The target is a Roadblock/LC7 domain-containing protein from Rhodobacterales. The site spans a helical face, neighboring strands and loops, and offers both hydrophobic patches and many acidic side chains.

Target sequence: MKIQDHLDQLRKSSFGCNLAAFGDISSGLILRSSSDRPCPRELLDSLCEDAIRCFALADRHSRPEGTESDVYGASVISFTARRSHVFARNDTETDDVVCAIIEQAQAIDPVLRAARETAEKISEDST

The binder is an antibody Fv, with heavy chain (HC) and light chain (LC) each numbered sequentially.

Starting design: VH: QVQLQESGGGLVQPRGSLKLSCAASGFNFRIKSMNWVRQAPGKGLEWVARISKIFLDSATYYADSVRDRFTISRDDSQSMLYLQMNNLKTEDTGIYYCVRQAPYIPFSYWGQGTTLTVSS VL: DIQLTQSPSSLAVSAGEKVTMNCKSSQNLFRPGVLLNNLAWYRQKPGQSPKLLIYWADIRRSGVPDRFTGSGSGTDFTLTISSVQAEDLAVYYCKQSYSQPTFGGGTKLEIK

This is the structural model for those sequences.
């Protein structure tokens, strides 16, 4: 499957998800996105920087044992007044990030799991 | 278990050529940017070249000291990194390390190095 | 190119002592968009390849003992070892990735 197909599947299968995107945190670029409504350019431009800030916050507070691996390596969540931002990566050593934006008051755990699975599938397919 | 194994070092005369190899295992090679870093005898570390992951079209970057003489390349199907070195100079002498790159966690894994000696 | 100057060039301490070493950059390494300083610390034990200790100035890599602490911002950075152990005998390098990577000249740590 192409990256676009994986992002479309993530967005459509995740209730309340308005945007799914795939980016490279090393260049700060969103390489592909899936949205069913207009997406502000400023939002896309900031996603990779927001991901880096969230990952750094999680990594700065990490302890090796006894802590959930999701906090240290796979995904983080950022909240705003009206939306949740989910950032997922395969591990702490990848530059690839899957971003999902969900309307507030939606169930987050299914989207977090789906974003992690999407990141893994894109890595496996590499097409 | 991430492993990087360099090979192909040796003794070469000035203006000669040599190709280094690095075999990678234990991770998905094609989605990682890769680098060569060198260390002259008794000296510090110098970045030499980078080749980006497949998602960035495997773009290449070089230090000024090696530009137009060295060519970095990769074979993602065999998980191999290469450095073709031409027109070698005595200042190219040193240990060459294969290094996995992620800008978020930079230079996270290093091979054990292979030694190049350029001497007349 | 961004130059990194490390000090001291070498030092010797007894096991259990606190060690502080410095890295000064010719340019500001702070990236405002991510609110992080693009500087890393590496340890190279005798006969071994370098290993990453600290990234983004103050984040310890998983598996690195908490006696290692990175600090600083902008152009001035510090690596601190709170209680030195015999295995810490090494050369320590700082590295910036704000632009094309460059390394400091290293600080050699010896244990008396």
């Amino acid at each position: 499957m192409k990256i676009q197909d994986h992002l479309d599947q993530l967005r459509k299968s995740s209730f309340g998800c308005n945007l799914a995107a795939f980016g490279d945190i090393s260049s700060g670029l969103i390489l592909r996105s899936s949205s069913d409504r207009p997406c502000p350019r400023e939002l896309l431009d900031s996603l990779c920087e927001d991901a880096i800030r969230c990952f750094a916050l999680a990594d700065r507070h990490s302890r090796p044992e006894g802590t959930e691996s999701d906090v240290y390596g796979a995904s983080v969540i950022s909240f705003t007044a009206r939306r949740s931002h989910v950032f997922a990566r395969n591990d702490t050593e990848t530059d690839d990030v899957v971003c999902a934006i969900i309307e507030q008051a939606q169930a987050i755990d299914p989207v977090l799991r789906a974003a992690r699975e999407t990141a893994e599938k894109i890595s496996e397919d590499s097409t | 278990q991430v492993q990087l194994q360099e090979s192909g070092g040796g003794l070469v005369q000035p203006r000669g050529s040599l190709k280094l190899s690095c075999a990678a295992s234990g991770f998905n090679f094609r989605i990682k940017s890769m680098n060569w870093v060198r260390q002259a005898p008794g000296k510090g570390l110098e970045w030499v070249a980078r080749i980006s992951k497949i998602f960035l079209d495997s773009a290449t970057y070089y230090a000024d000291s090696v530009r137009d003489r060295f060519t970095i390349s990769r074979d993602d199907s065999q998980s191999m990194l290469y450095l073709q070195m031409n027109n070698l100079k005595t200042e190219d002498t040193g240990i060459y390390y294969c290094v996995r790159q992620a800008p978020y966690i930079p230079f996270s894994y290093w091979g054990q190095g292979t030694t190049l000696t350029v001497s007349s | 190119d961004i130059q990194l100057t490390q000090s001291p060039s070498s030092l010797a301490v007894s096991a259990g002592e606190k060690v502080t070493m410095n890295c000064k950059s010719s340019q500001n390494l702070f990236r405002p968009g991510v609110l992080l300083n693009n500087l890393a610390w590496y340890r190279q034990k005798p006969g071994q390849s370098p290993k990453l200790l600290i990234y983004w100035a103050d984040i310890r890599r998983s598996g690195v003992p908490d006696r290692f602490t990175g600090s600083g911002s902008g152009t001035d950075f510090t690596l601190t070892i709170s209680s030195v152990q015999a295995e810490d005998l090494a050369v320590y390098y700082c590295k910036q990735s704000y632009s094309q990577p460059t390394f400091g000249g290293g600080t050699k740590l010896e244990i008396k």

Every structure and effect on binding here is a computational prediction, not a measurement. Each design is compared with the baseline, the best design so far.

Does the HC P103G/Y104N design hold on to the target more tightly?

Result: Seemingly yes; its predicted grip tightens, and it becomes the baseline. In CDR-H3, proline lay against target S26 and D95, whereas glycine hydrogen bonds to D95 through its backbone. Tyrosine filled the space by target I25, I52, F55 and A56 and hydrogen bonded to D59, while asparagine only grazes that patch. The new backbone bond may outweigh the lost packing, but neither change is tested alone.

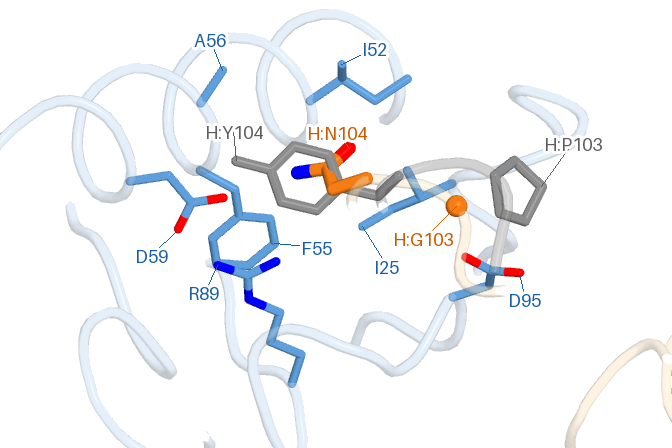
HC P103G/Y104N near target I25, I52, D59 and D95, with old side chains gray, new ones orange and target residues blue. Here and below, any dashes link polar atoms that lie close in one sampled model; the text follows the consensus of the predictions, so the two can differ.

How would HC F55W with LC Y55F change engagement with the target?

Result: Predicted engagement is about the same, so the baseline stays. In CDR-H2, tryptophan keeps phenylalanine's hydrophobic contacts with target I3, F22 and I122, loses S126 and hydrogen bonds to D96. The LC framework change removes the hydroxyl that bonded to target D59. Either both changes are tolerated or they offset each other.

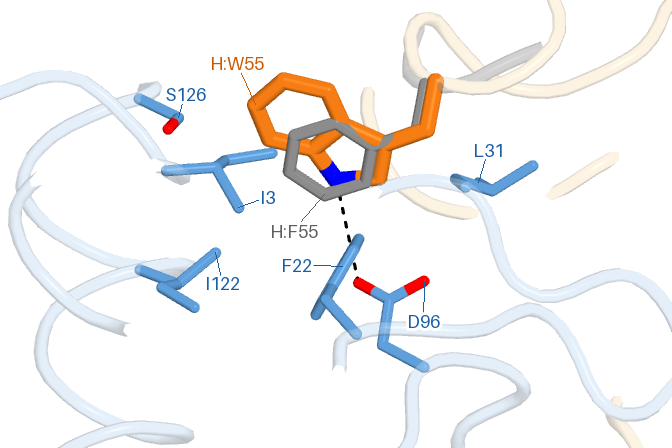
HC F55W with target I3, F22, D96 and I122.

Is HC I31Y/R100K/N104S with LC L36Y worth pursuing for binding?

Result: No, it is predicted to bind far worse. In the baseline, HC R100 forms a salt bridge with target E93, LC L36 rests on target A56, and HC I31 and N104 make only glancing contact. The new design cannot be placed reliably on the target, so contacts cannot show which change is responsible.

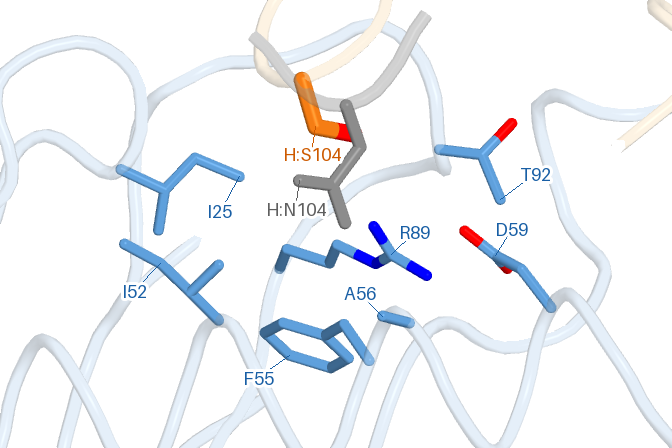
HC N104S with target I25, I52, F55 and A56.

Does HC S108D/Y109K tighten the hold on the target?

Result: Seemingly not; the modelled grip stays similar, and the baseline stands. Serine's hydrogen bond to target E93 gives way to a nearby negative charge, while lysine, like the tyrosine before it, only brushes E93. The like charges carry no evident net cost, perhaps because the lysine offsets them.

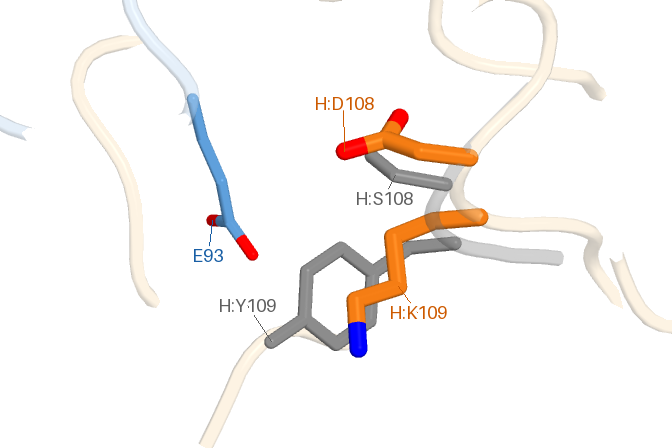
HC S108D/Y109K beside target E93.

What would HC Q101W with LC I59T do to engagement?

Result: It weakens predicted engagement. Tryptophan skims target S26 and D95 just as glutamine did. In CDR-L2, the smaller, more polar threonine keeps isoleucine's contacts with target D59 and R60 but loses A56, a possible source of the decline. HC N28 and R30 also lose their hold on target S123 and S126.

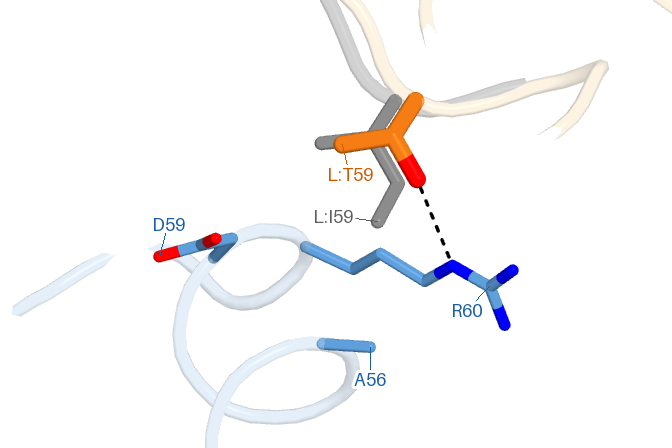
LC I59T with target A56, D59 and R60.

Is HC F55M/L56M/N104M with LC D58N a promising route to tighter binding?

Result: No, its computed binding is worse. HC M55 retains only target F22 from the ring's broad contact, and HC M56 keeps target D24 but loses L31. LC N58 reduces a salt bridge with target R60 to a hydrogen bond. HC M104 does settle against target I25, I52, F55 and A56, but this apparently cannot cover the losses.

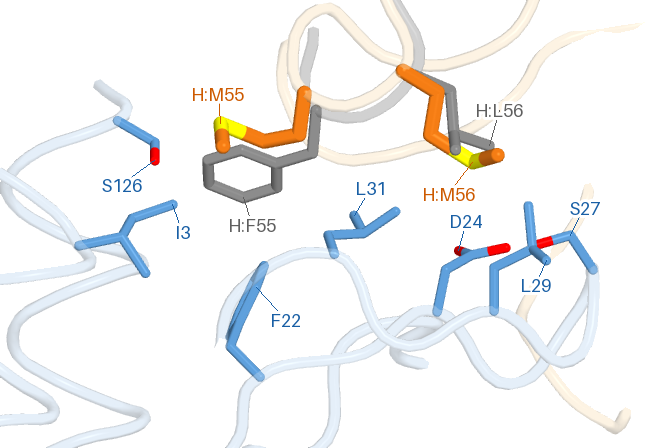
HC F55M/L56M with target I3, F22, D24 and L31.

Does HC N28L/R30S/F55V with LC L35E grip the target more firmly?

Result: Seemingly not; the predicted grip loosens. The CDR-H1 changes trade hydrogen bonds to the backbone of target S123 and S126 for contact with T127. LC E35 lies against target R53 as leucine did, without forming a salt bridge. HC V55, like methionine, reaches only target F22, suggesting that this patch suits an aromatic ring, though other changes accompany both replacements.

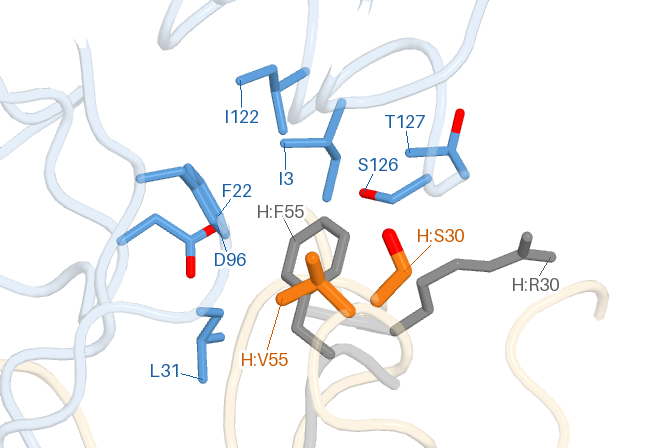
HC R30S/F55V with target I3, F22, I122, S126 and T127.

How would HC L56Y affect engagement with the target?

Result: Modelled engagement weakens. Leucine sat against target D24 and L31; tyrosine hydrogen bonds to D24 and S27 and touches L29 and L31. However, neighboring HC F55 loses target D96 and I122, and HC K32 loses its bond to the target E93 backbone. The larger ring may make its own contacts at its neighbors' expense.

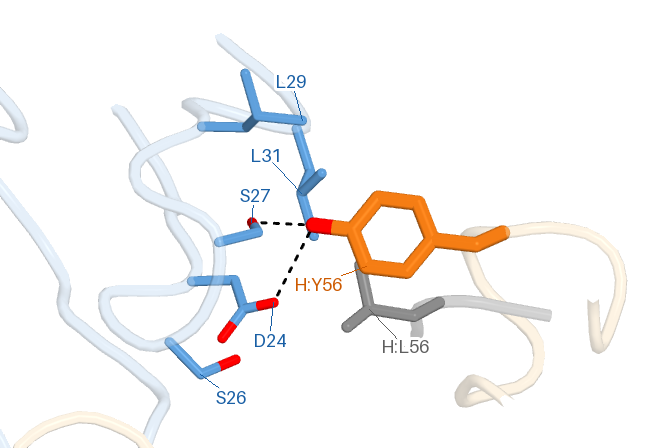
HC L56Y with target D24, S27, L29 and L31.

Is the HC L56K/N104V design worth taking further?

Result: No, it is expected to bind far worse. Lysine gives up leucine's contacts with target D24 and L31 and finds no lasting partner, despite the acidic surroundings. Valine nestles against target I25, I52 and F55, while LC L36 loses target A56. As with methionine, extra hydrophobic contact at HC 104 does not rescue a design that also replaces HC L56.

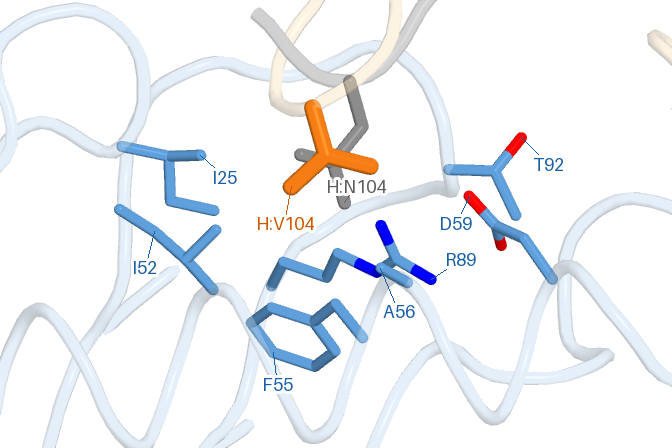
HC N104V with target I25, I52, F55 and A56.

Does HC A102N give a tighter hold on the target?

Result: Seemingly yes; the computed grip tightens, and this becomes the baseline. Asparagine lies against target E93 as alanine did, and HC Y109 gains a hydrogen bond to E93. A modest polar side chain may suit this acidic loop, although the contacts explain the gain only partly.

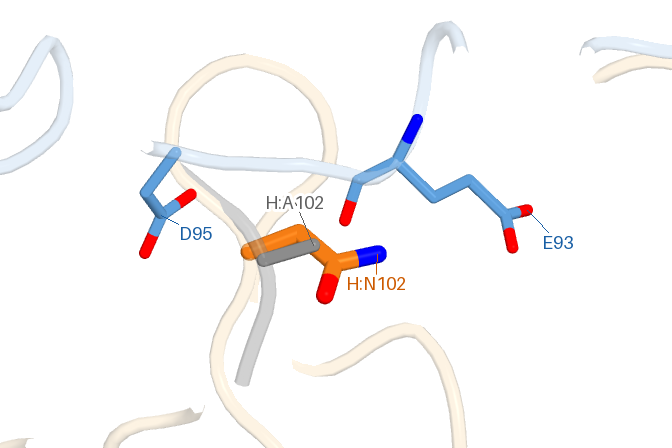
HC A102N beside target E93 and D95.

How would LC S62R alter engagement?

Result: It leaves predicted engagement about unchanged and is not carried forward. Serine in CDR-L2 just brushed target R63, while arginine reaches a salt bridge with target D70. At the edge of the site, such a pair may gain little over staying in water.

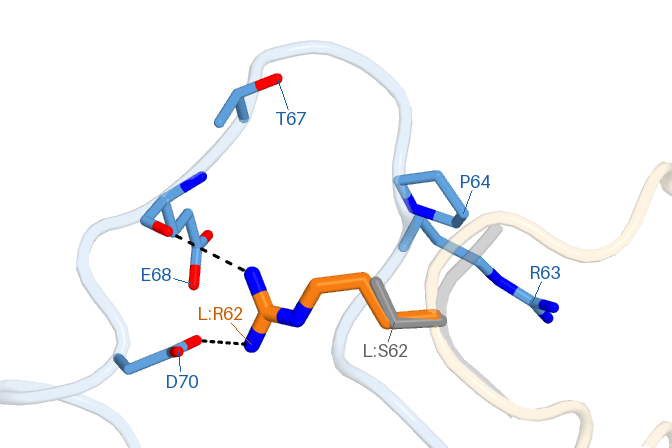
LC S62R with target R63 and D70.

Is HC I31L/K53R/S58Y/N102S worth pursuing for binding?

Result: Yes, it is predicted to bind better and becomes the baseline. HC R53 preserves lysine's salt bridges with target D24 and D96 and adds contact with D95; arginine's broad charged group suits clustered carboxylates. HC L31 remains a light contact, HC 58 has no stable partner before or after, and HC S102 stays against target E93. HC N104 also gains a hydrogen bond to the target I52 backbone. Arginine is a plausible contributor, but no change can be credited alone.

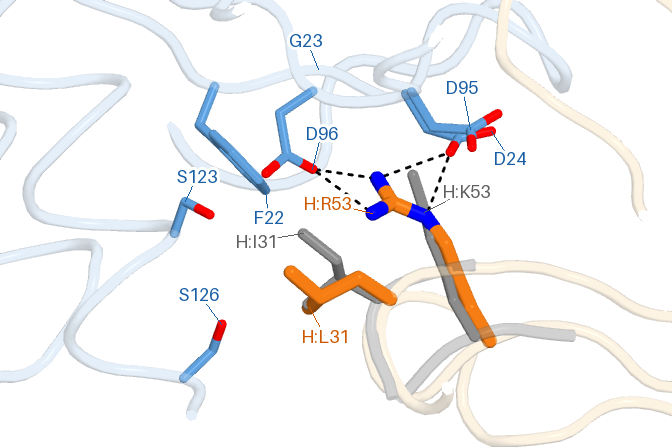
HC I31L/K53R with target D24, D95, D96, S123 and S126.

Does the LC L36V design hold the target more tightly?

Result: Seemingly not; its modelled grip loosens. Leucine in CDR-L1 rested on target A56, which the shorter valine hardly reaches. HC N104 also leaves target I25 and the I52 backbone, bonding to D59 instead. Leucine's length probably helps seat the binder on this helix.

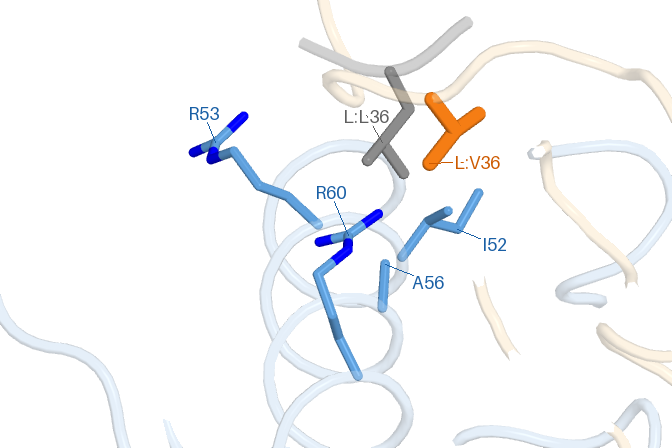
LC L36V with target I52, R53, A56 and R60.

How would HC G103A change engagement with the target?

Result: It weakens computed engagement. Alanine keeps the backbone bond to target D95 and adds contact with I25 and S26. Yet HC N104 swaps target I25 and I52 for D59 and T92, and HC L56 loses target L31. Even a methyl group seems to reposition the loop, consistent with glycine also featuring in the gain over proline.

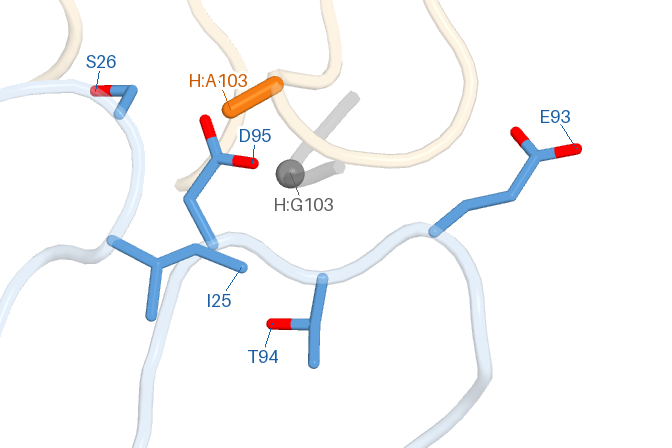
HC G103A with target I25, S26 and D95.

Is HC S102Y with LC I59K worth following up?

Result: No, predicted binding is worse. Tyrosine meets target E93 as serine did, without a new partner. Lysine loses isoleucine's contact with target A56 and only skirts D59 and R60, while LC Y55 loses its hydrogen bond to D59. As with threonine, the loss of hydrophobic packing may matter, though neither LC 59 change is isolated.

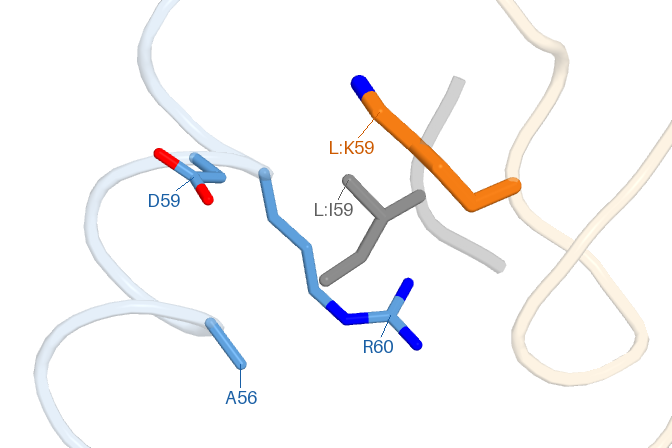
LC I59K with target A56, D59 and R60.

The best design overall is the last baseline, carrying HC I31L/K53R/S58Y/A102S/P103G/Y104N and the original LC. It is predicted to bind far better than the start, with a confidently modelled interface.

Final design: VH: QVQLQESGGGLVQPRGSLKLSCAASGFNFRLKSMNWVRQAPGKGLEWVARISRIFLDYATYYADSVRDRFTISRDDSQSMLYLQMNNLKTEDTGIYYCVRQSGNIPFSYWGQGTTLTVSS VL: DIQLTQSPSSLAVSAGEKVTMNCKSSQNLFRPGVLLNNLAWYRQKPGQSPKLLIYWADIRRSGVPDRFTGSGSGTDFTLTISSVQAEDLAVYYCKQSYSQPTFGGGTKLEIK

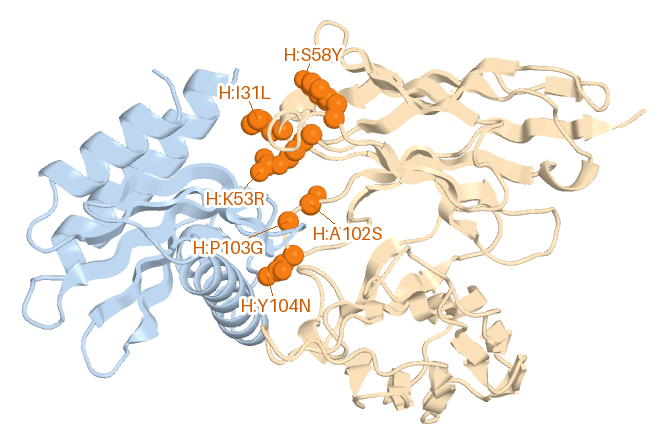
The whole final complex, with the target pale blue, the binder pale orange and side chains that differ from the start as orange spheres.

The predictions favor positive charge facing the target's acidic residues: HC R53 at D24 and D96, HC K32 at D95, and HC R100 and LC R61 at E93. In CDR-H3 they favor a small polar residue at HC 102, glycine at HC 103 bonding to target D95, and asparagine at HC 104 beside target I25 and I52.

They also favor an aromatic ring at HC 55 against target I3 and F22, leucine at HC 56 against target L31, and LC L36 and I59 over target A56. HC R30 at target S126 and LC D58 at target R60 appear worth keeping.

On these predictions, avoid tyrosine at HC 56, alanine at HC 103 and valine at LC 36, each of which loses ground alone. With less certainty, avoid methionine or valine at HC 55, methionine or lysine at HC 56, and polar replacements at LC 59. New contacts are no guarantee of a predicted gain, especially when neighboring residues lose theirs.